A binder to the DUF4258 domain-containing protein from the Parcubacteria group faces a mixed chemical problem. The site combines aliphatic and aromatic side chains, which favor burial, with basic and polar groups that need water or a partner. The starting point is a 66-residue minibinder with three helices. All structures and effects on binding described here are computed, and none is measured.

Target sequence: MFFKYPQNDQRFIWTRHAIEKMKYYGLSEQKLRKLFYKHKREEEGIAPATIAIMNTVGSSKRPTEIWLMYQLTKDQKVKIITAWRYPGVSKKQEIPIPDDIMLTLQK

Starting design: MSKPGKKTIELTQRLKDEADYDEARVILVFALIYFKGKGEKEAVDQLLEIWPEVVKMDAEARRAAQ

The predicted pose of the binder on its target:
Amino acid sequence: MFFKYPQNDQRFIWTRHAIEKMKYYGLSEQKLRKLFYKHKREEEGIAPATIAIMNTVGSSKRPTEIWLMYQLTKDQKVKIITAWRYPGVSKKQEIPIPDDIMLTLQK
Amino acid sequence: MSKPGKKTIELTQRLKDEADYDEARVILVFALIYFKGKGEKEAVDQLLEIWPEVVKMDAEARRAAQ
Repeated sequence: MFFKYPQNDQRFIWTRHAIEKMKYYGLSEQKLRKLFYKHKREEEGIAPATIAIMNTVGSSKRPTEIWLMYQLTKDQKVKIITAWRYPGVSKKQEIPIPDDIMLTLQK
Repeated sequence: MSKPGKKTIELTQRLKDEADYDEARVILVFALIYFKGKGEKEAVDQLLEIWPEVVKMDAEARRAAQ
């Protein structure tokens, strides 16, 4: 079973890093496109023009979140810079940091 | 004594110098969130100084690859 690589189009640009994370977390292009158009929460990043959006998945006993972070380009395309799963429930106004990134930042 | 965020700033600069702009951007966006949340204003300011160059060089690299 091969990973289907997402296709850039007039709306979405998929970065190399985002594609690697989609493979790692098992997040399809279709799932992330749906998340962009319908999401539970939107959070602003600190970096300019950076937005993170999420939906909840999983059960009430083991809630998880699917996150997508994107930047708007000057020509109004949505550049998908990363995606991840968060094994828990984030608070409002927080963007949970992926574990591998957190380990890097704590060094 | 190393300042908070020094290793992260060095990593980001190294990734930028190696033209790994996708990874540099990812480190930057999360480092900004992390250090802002810890109240490390100097680290946030230094990371924001790197941000415009990473965005500019990434755009130039994408155009050159077409």

Each variant mutates the working design, the best binder predicted so far, and is compared with it.

## Ala59Glu

The Ala59Glu variant is expected to be a stronger binder and becomes the working design. Neither residue, on the binder's third helix, makes steady contact with the target, so the contacts do not explain the gain.

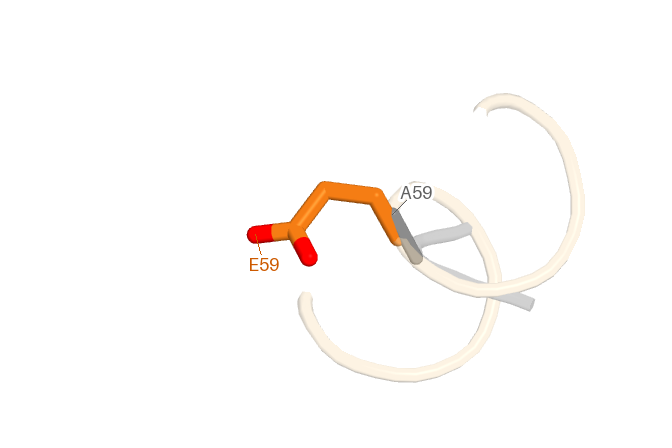
Ala59Glu has no target residue near enough to draw; close-ups show old side chains in gray, new ones in orange and target residues in blue. The close-ups each come from a single predicted structure, whose polar contacts are dashed; the text counts only contacts that most of the models share.

## Lys36Ser

With Lys36Ser, on the second helix, weaker binding is expected. Both residues lie against the target's Ile46, and binder Val29 even gains contact with target Thr50. Lysine's long hydrocarbon stem may cover the isoleucine better than serine can.

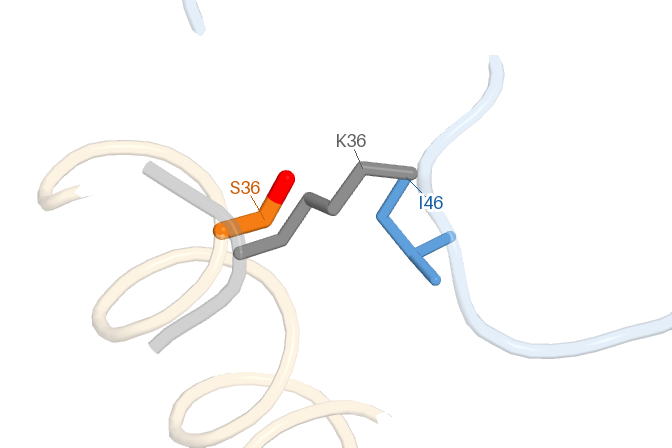
Lys36Ser beside target Ile46.

## Asp22Gln/Val26Pro/Ile33Ala

Asp22Gln/Val26Pro/Ile33Ala is expected to be a much weaker binder and cannot be docked with confidence. In the working design, Asp22 hydrogen-bonds to the backbone of target Arg16 and His17, Val26 rests on His17, and Ile33 meets target Ile95 and Ile97. Proline could distort the second helix and alanine removes hydrophobic surface, but their effects cannot be separated.

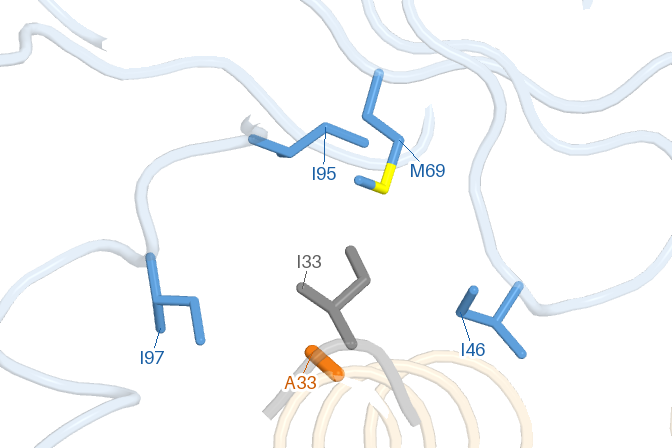
Ile33Ala, with the variant laid onto the earlier pose, near target Ile46, Met69, Ile95 and Ile97.

## Leu48Tyr

Leu48Tyr, on the third helix, yields what is expected to be a weaker binder. Leucine only grazes target Pro48, whereas tyrosine hydrogen-bonds to the backbone of target Ile46. Binder Leu32 loses its contact with Ile46 while binder Ile33 gains one, suggesting that the new bond comes with a less favorable packing arrangement.

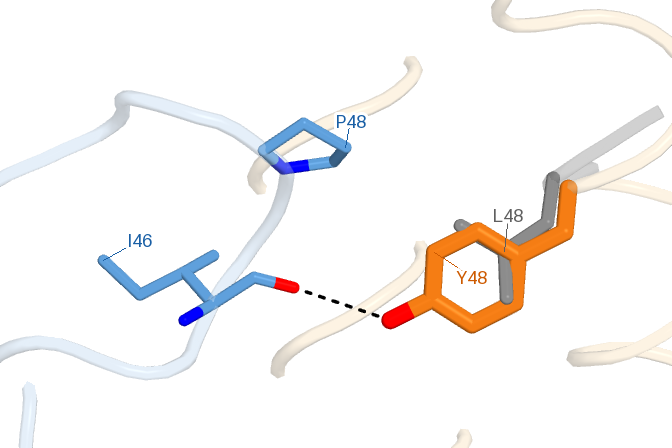
Leu48Tyr near target Ile46 and Pro48.

## Ala31Lys

Far weaker binding is expected of Ala31Lys, for which no reliable complex emerges. The alanine, on the second helix, lightly touches target Leu105. A long, charged side chain may not fit there, or may disturb the binder's own fold.

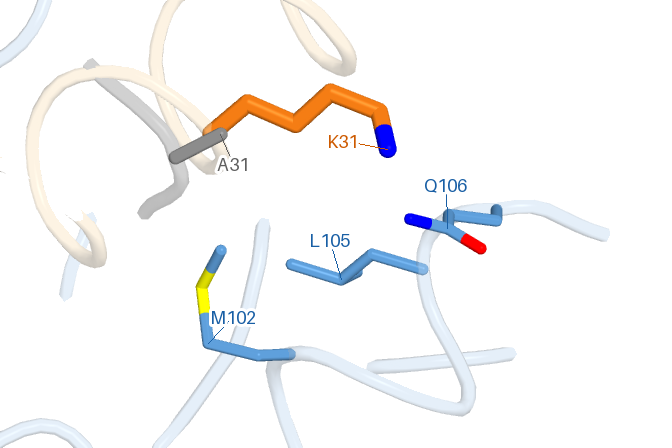
Ala31Lys near target Met102, Leu105 and Gln106.

## Lys7Arg/Leu48Gln/Asp58Tyr

The combination Lys7Arg/Leu48Gln/Asp58Tyr is expected to bind much more weakly. Binder Arg7 hydrogen-bonds to the backbone of target Lys107, which lysine only brushed, and Gln48 loses the faint contact with target Pro48. Tyr58 leans on target Lys79 where aspartate formed a salt bridge. Losing that charge pair is a plausible cost, though it is not tested alone.

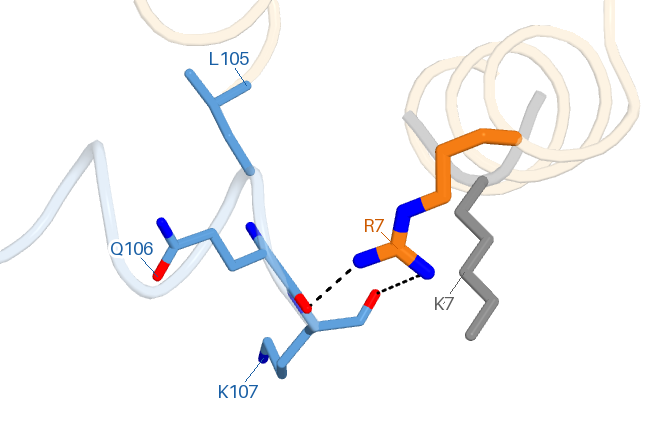
Lys7Arg, with the old binder laid onto the new pose, near target Leu105, Gln106 and Lys107.

## Val26Leu/Val29Trp/Phe30Tyr

Val26Leu/Val29Trp/Phe30Tyr is expected to be a far weaker binder. On the second helix, Leu26 reaches beyond target His17 to Ile81 and Thr82, while Trp29 spreads beyond target Met69 and hydrogen-bonds to Thr50. Tyr30 keeps most of phenylalanine's partners but loses Met69. Binder Asp22 also loses its backbone hydrogen bonds, so the combined bulk may push the helix out of position.

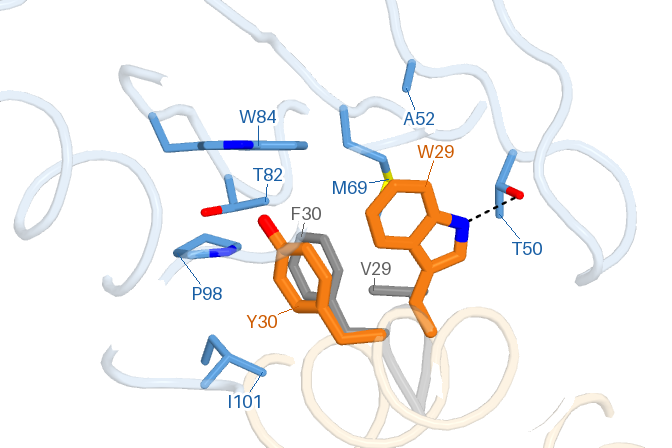
Phe30Tyr and Val29Trp among target Thr50, Ala52, Met69, Thr82, Trp84, Pro98 and Ile101.

## Lys7Tyr

Lys7Tyr is expected to bind about as well as the working design and is not kept. This first-helix position trades a slight contact with target Lys107 for packing against Leu105, while binder Asp20 loses its salt bridge to target Arg16. The changes may offset each other.

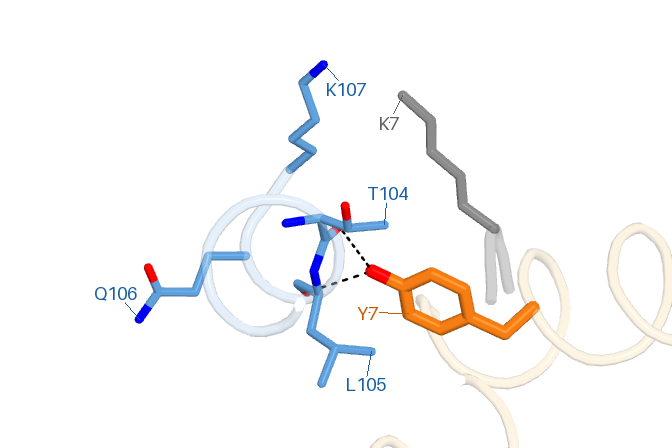
Lys7Tyr, with the old binder laid onto the new pose, near target Thr104, Leu105, Gln106 and Lys107.

## Arg62Ile

A weaker binder is expected from Arg62Ile, on the third helix. Arginine sits near the like charge of target Lys79, but also packs against target Ile13 and forms a salt bridge with Asp75. Isoleucine touches only Lys79, so relieving the repulsion apparently does not repay those losses.

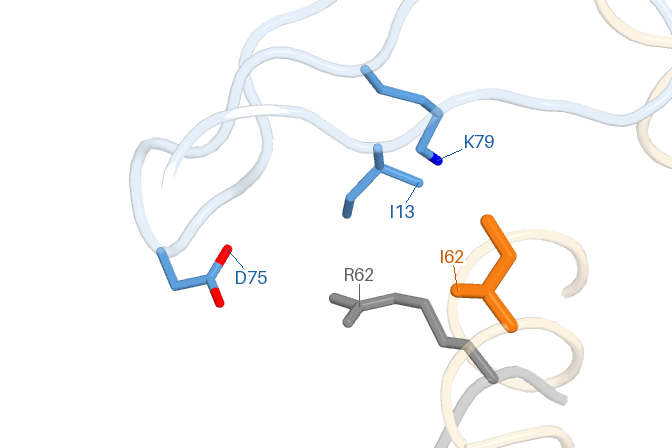
Arg62Ile near target Ile13, Asp75 and Lys79.

## Glu23Thr/Val26Gln/Phe35Val

Glu23Thr/Val26Gln/Phe35Val is expected to be a much weaker binder, and its placement is uncertain. In the working design's second helix, Glu23 hydrogen-bonds to target His17, Val26 packs against it, and Phe35 skims target Leu105. Disturbing the histidine's partners could matter, as could shrinking the phenylalanine.

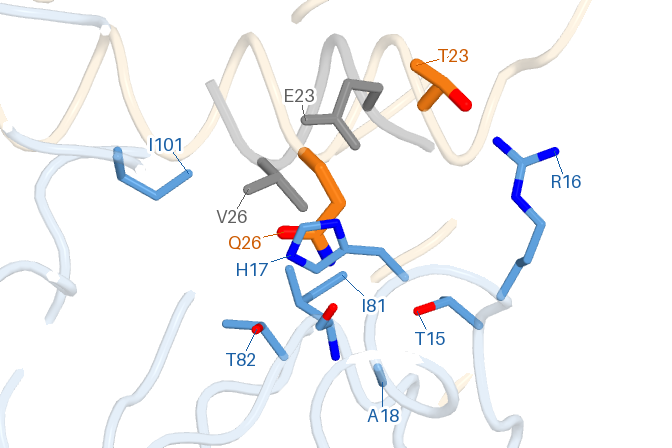
Val26Gln and Glu23Thr, with the variant laid onto the earlier pose, near target Arg16, His17, Ile81 and Ile101.

## Ala31Tyr

For Ala31Tyr, binding is expected to be far weaker, with no trustworthy docked structure. Tyrosine and lysine differ chemically but are both much larger than alanine, which points to limited room at this position beside target Leu105.

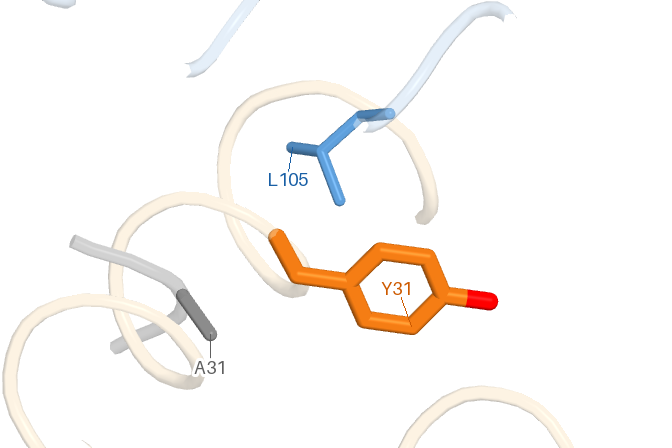
Ala31Tyr beside target Leu105.

## Phe30Leu

Phe30Leu is expected to make a much weaker binder. The phenylalanine, midway along the second helix, nestles among target Met69, Thr82, Trp84, Ile97, Pro98 and Ile101. Leucine retains only Ile101 and shifts toward Met102, Thr104 and Leu105. The pocket seems to need the ring's size and flat shape as well as its hydrophobicity.

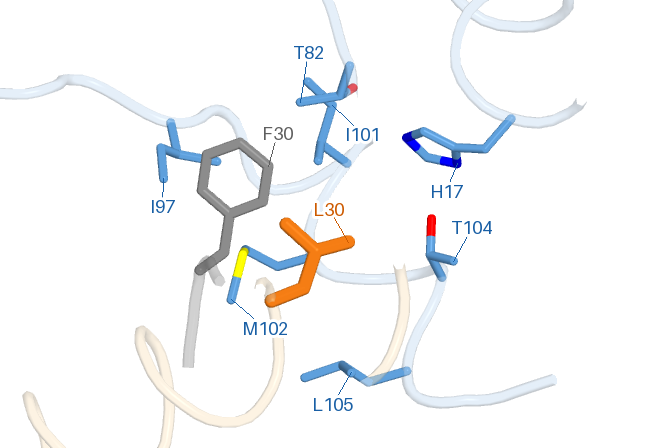
Phe30Leu near target Thr82, Ile97, Ile101, Met102, Thr104 and Leu105.

## Arg25Leu

Arg25Leu, on the second helix, is expected to be a stronger binder and joins Glu59 in the working design. Arginine packs against target Gln71 and Ile81 but brings positive charge close to Lys79. Leucine touches these only lightly, and binder Val26 gains contact with target Ile81 and Ile101. Relief of repulsion and better neighboring packing may both contribute.

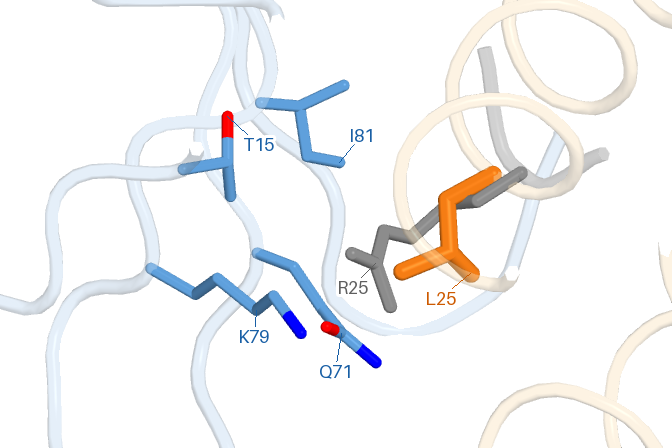
Arg25Leu near target Thr15, Gln71, Lys79 and Ile81.

## Phe30Leu with Leu25 present

On the new working design, Phe30Leu is again expected to bind far more weakly. Leucine leaves the pocket around target Trp84 for His17 and Leu105, and binder Asp22 loses its hydrogen bond to the backbone of target Arg16. The repeat supports an anchoring role for the ring.

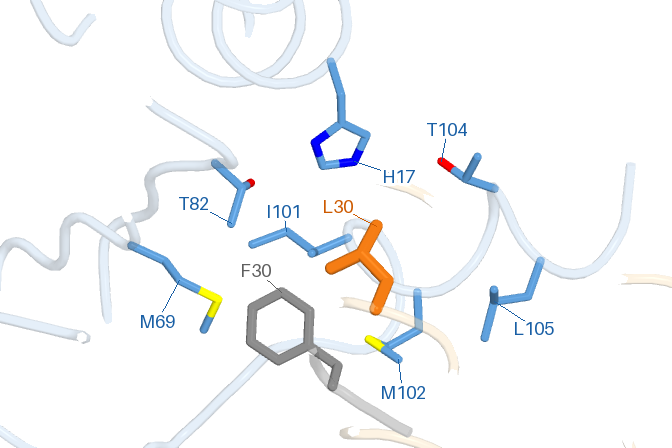
Phe30Leu near target His17, Met69, Thr82, Ile101 and Leu105.

## Glu23Tyr

The Glu23Tyr variant is expected to be a weaker binder. Tyrosine packs against target His17 where glutamate formed a hydrogen bond, and binder Thr8 and Val26 lose contact with target Leu105 and Ile101, respectively. The histidine appears better served by a carboxylate at this position.

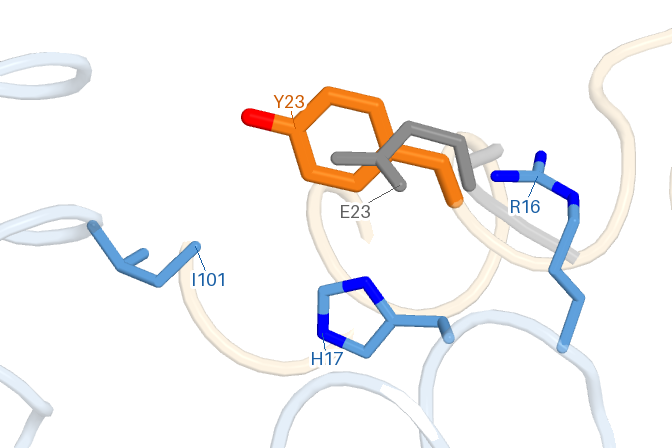
Glu23Tyr near target Arg16, His17 and Ile101.

## Leu32Phe

With Leu32Phe, the expectation is a weaker binder. Leucine, on the second helix, covers target Ile46 and Ala47, whereas phenylalanine keeps only Ala47. Binder Lys36 also loses Ile46, although binder Val29 gains it. The rigid ring probably fits this target loop less well.

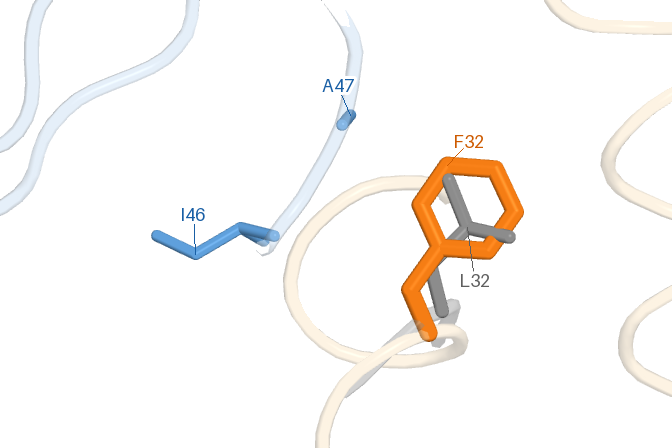
Leu32Phe beside target Ile46 and Ala47.

## Pro4Gln/Val26Ala/Glu49Lys

Pro4Gln/Val26Ala/Glu49Lys is expected to be a stronger binder, and all three mutations enter the working design. Gln4, on the first helix, meets target Gln106, whereas proline had no steady partner. Ala26 keeps target His17 but gives up Ile81 and Ile101, and binder Phe30 loses target Met69. Position 49 has no lasting target contact either way. The gain cannot be assigned to any one mutation.

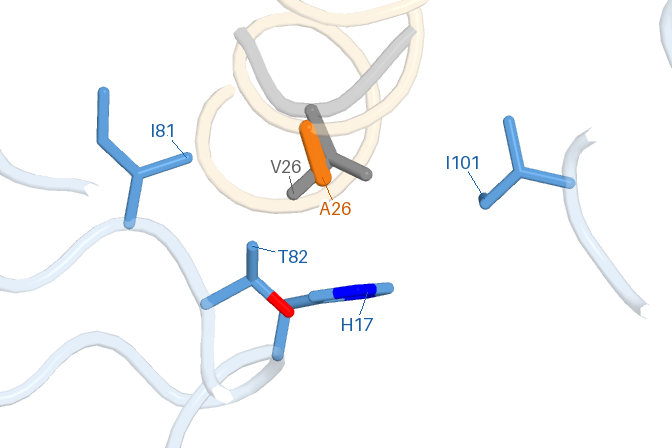
Val26Ala near target His17, Ile81, Thr82 and Ile101.

## Lys36Arg

Lys36Arg is expected to leave binding essentially unchanged, and lysine stays. Both side chains pack against target Ile46. Together with the serine result, this suggests a preference for a long side chain, although a role for positive charge is not excluded.

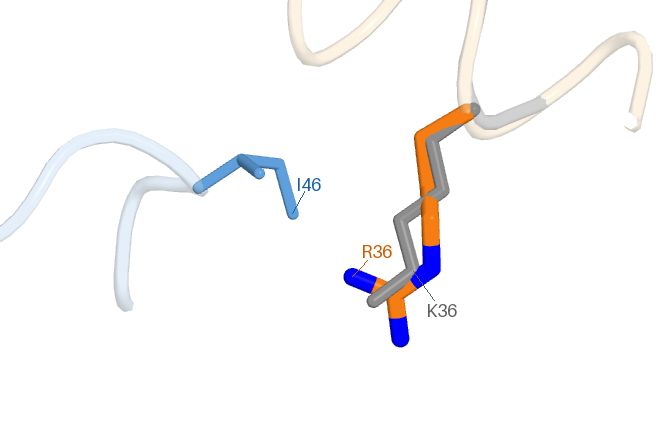
Lys36Arg beside target Ile46.

## Ala31Glu/Leu32Val/Trp51Phe

A much weaker binder is expected from Ala31Glu/Leu32Val/Trp51Phe. Glu31, like alanine, only grazes target Leu105, while Val32 keeps target Ile46 but loses Ala47. On the third helix, Phe51 retains target Ala47 and Pro48 but lacks tryptophan's reach to Thr50 and Gln71. Reduced packing and crowding at position 31 are both possible causes.

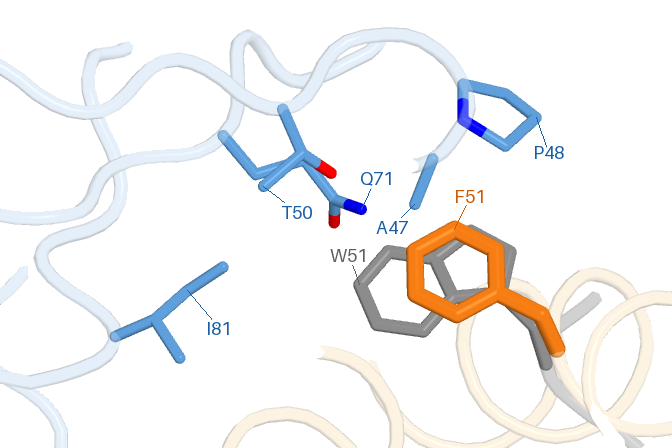
Trp51Phe near target Ala47, Pro48, Thr50, Gln71 and Ile81.

## The resulting design

The best design carries Pro4Gln/Arg25Leu/Val26Ala/Glu49Lys/Ala59Glu. It is expected to be a far stronger binder than the starting design, and its interface is predicted with confidence.

Final sequence: MSKQGKKTIELTQRLKDEADYDEALAILVFALIYFKGKGEKEAVDQLLKIWPEVVKMDEEARRAAQ

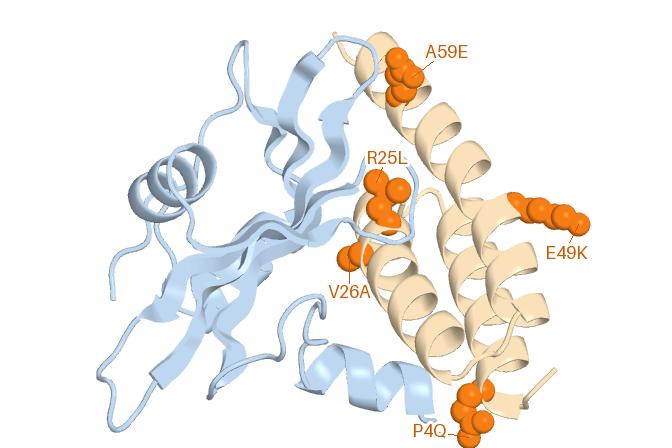
The whole final complex, with the target in pale blue, the binder in pale orange and side chains that differ from the start as orange spheres.

The predictions favor an interface built on the binder's second helix, with Phe30 seated among target Thr82, Trp84, Ile97, Pro98 and Ile101. Binder Val29, Ile33 and Tyr34 extend this hydrophobic surface, though none is tested alone. The target's loop from Ile46 to Pro48 is well matched by leucine at binder position 32, a long side chain at 36 and, less certainly, tryptophan at 51.

At the polar margins, the modelled preference is for acidic binder residues facing the target's basic groups: Asp20 and Asp22 at Arg16, Glu23 at His17, and Asp58 at Lys79. Of these, only Glu23 is mutated alone. Neutral leucine is favored over arginine at binder position 25, while arginine, which can reach target Asp75, is favored over isoleucine at 62.

The predictions argue against replacing the ring at binder position 30 with leucine, enlarging Ala31, placing aromatics at 23, 32 or 48, or adding bulk at 26, 29 and 30 together.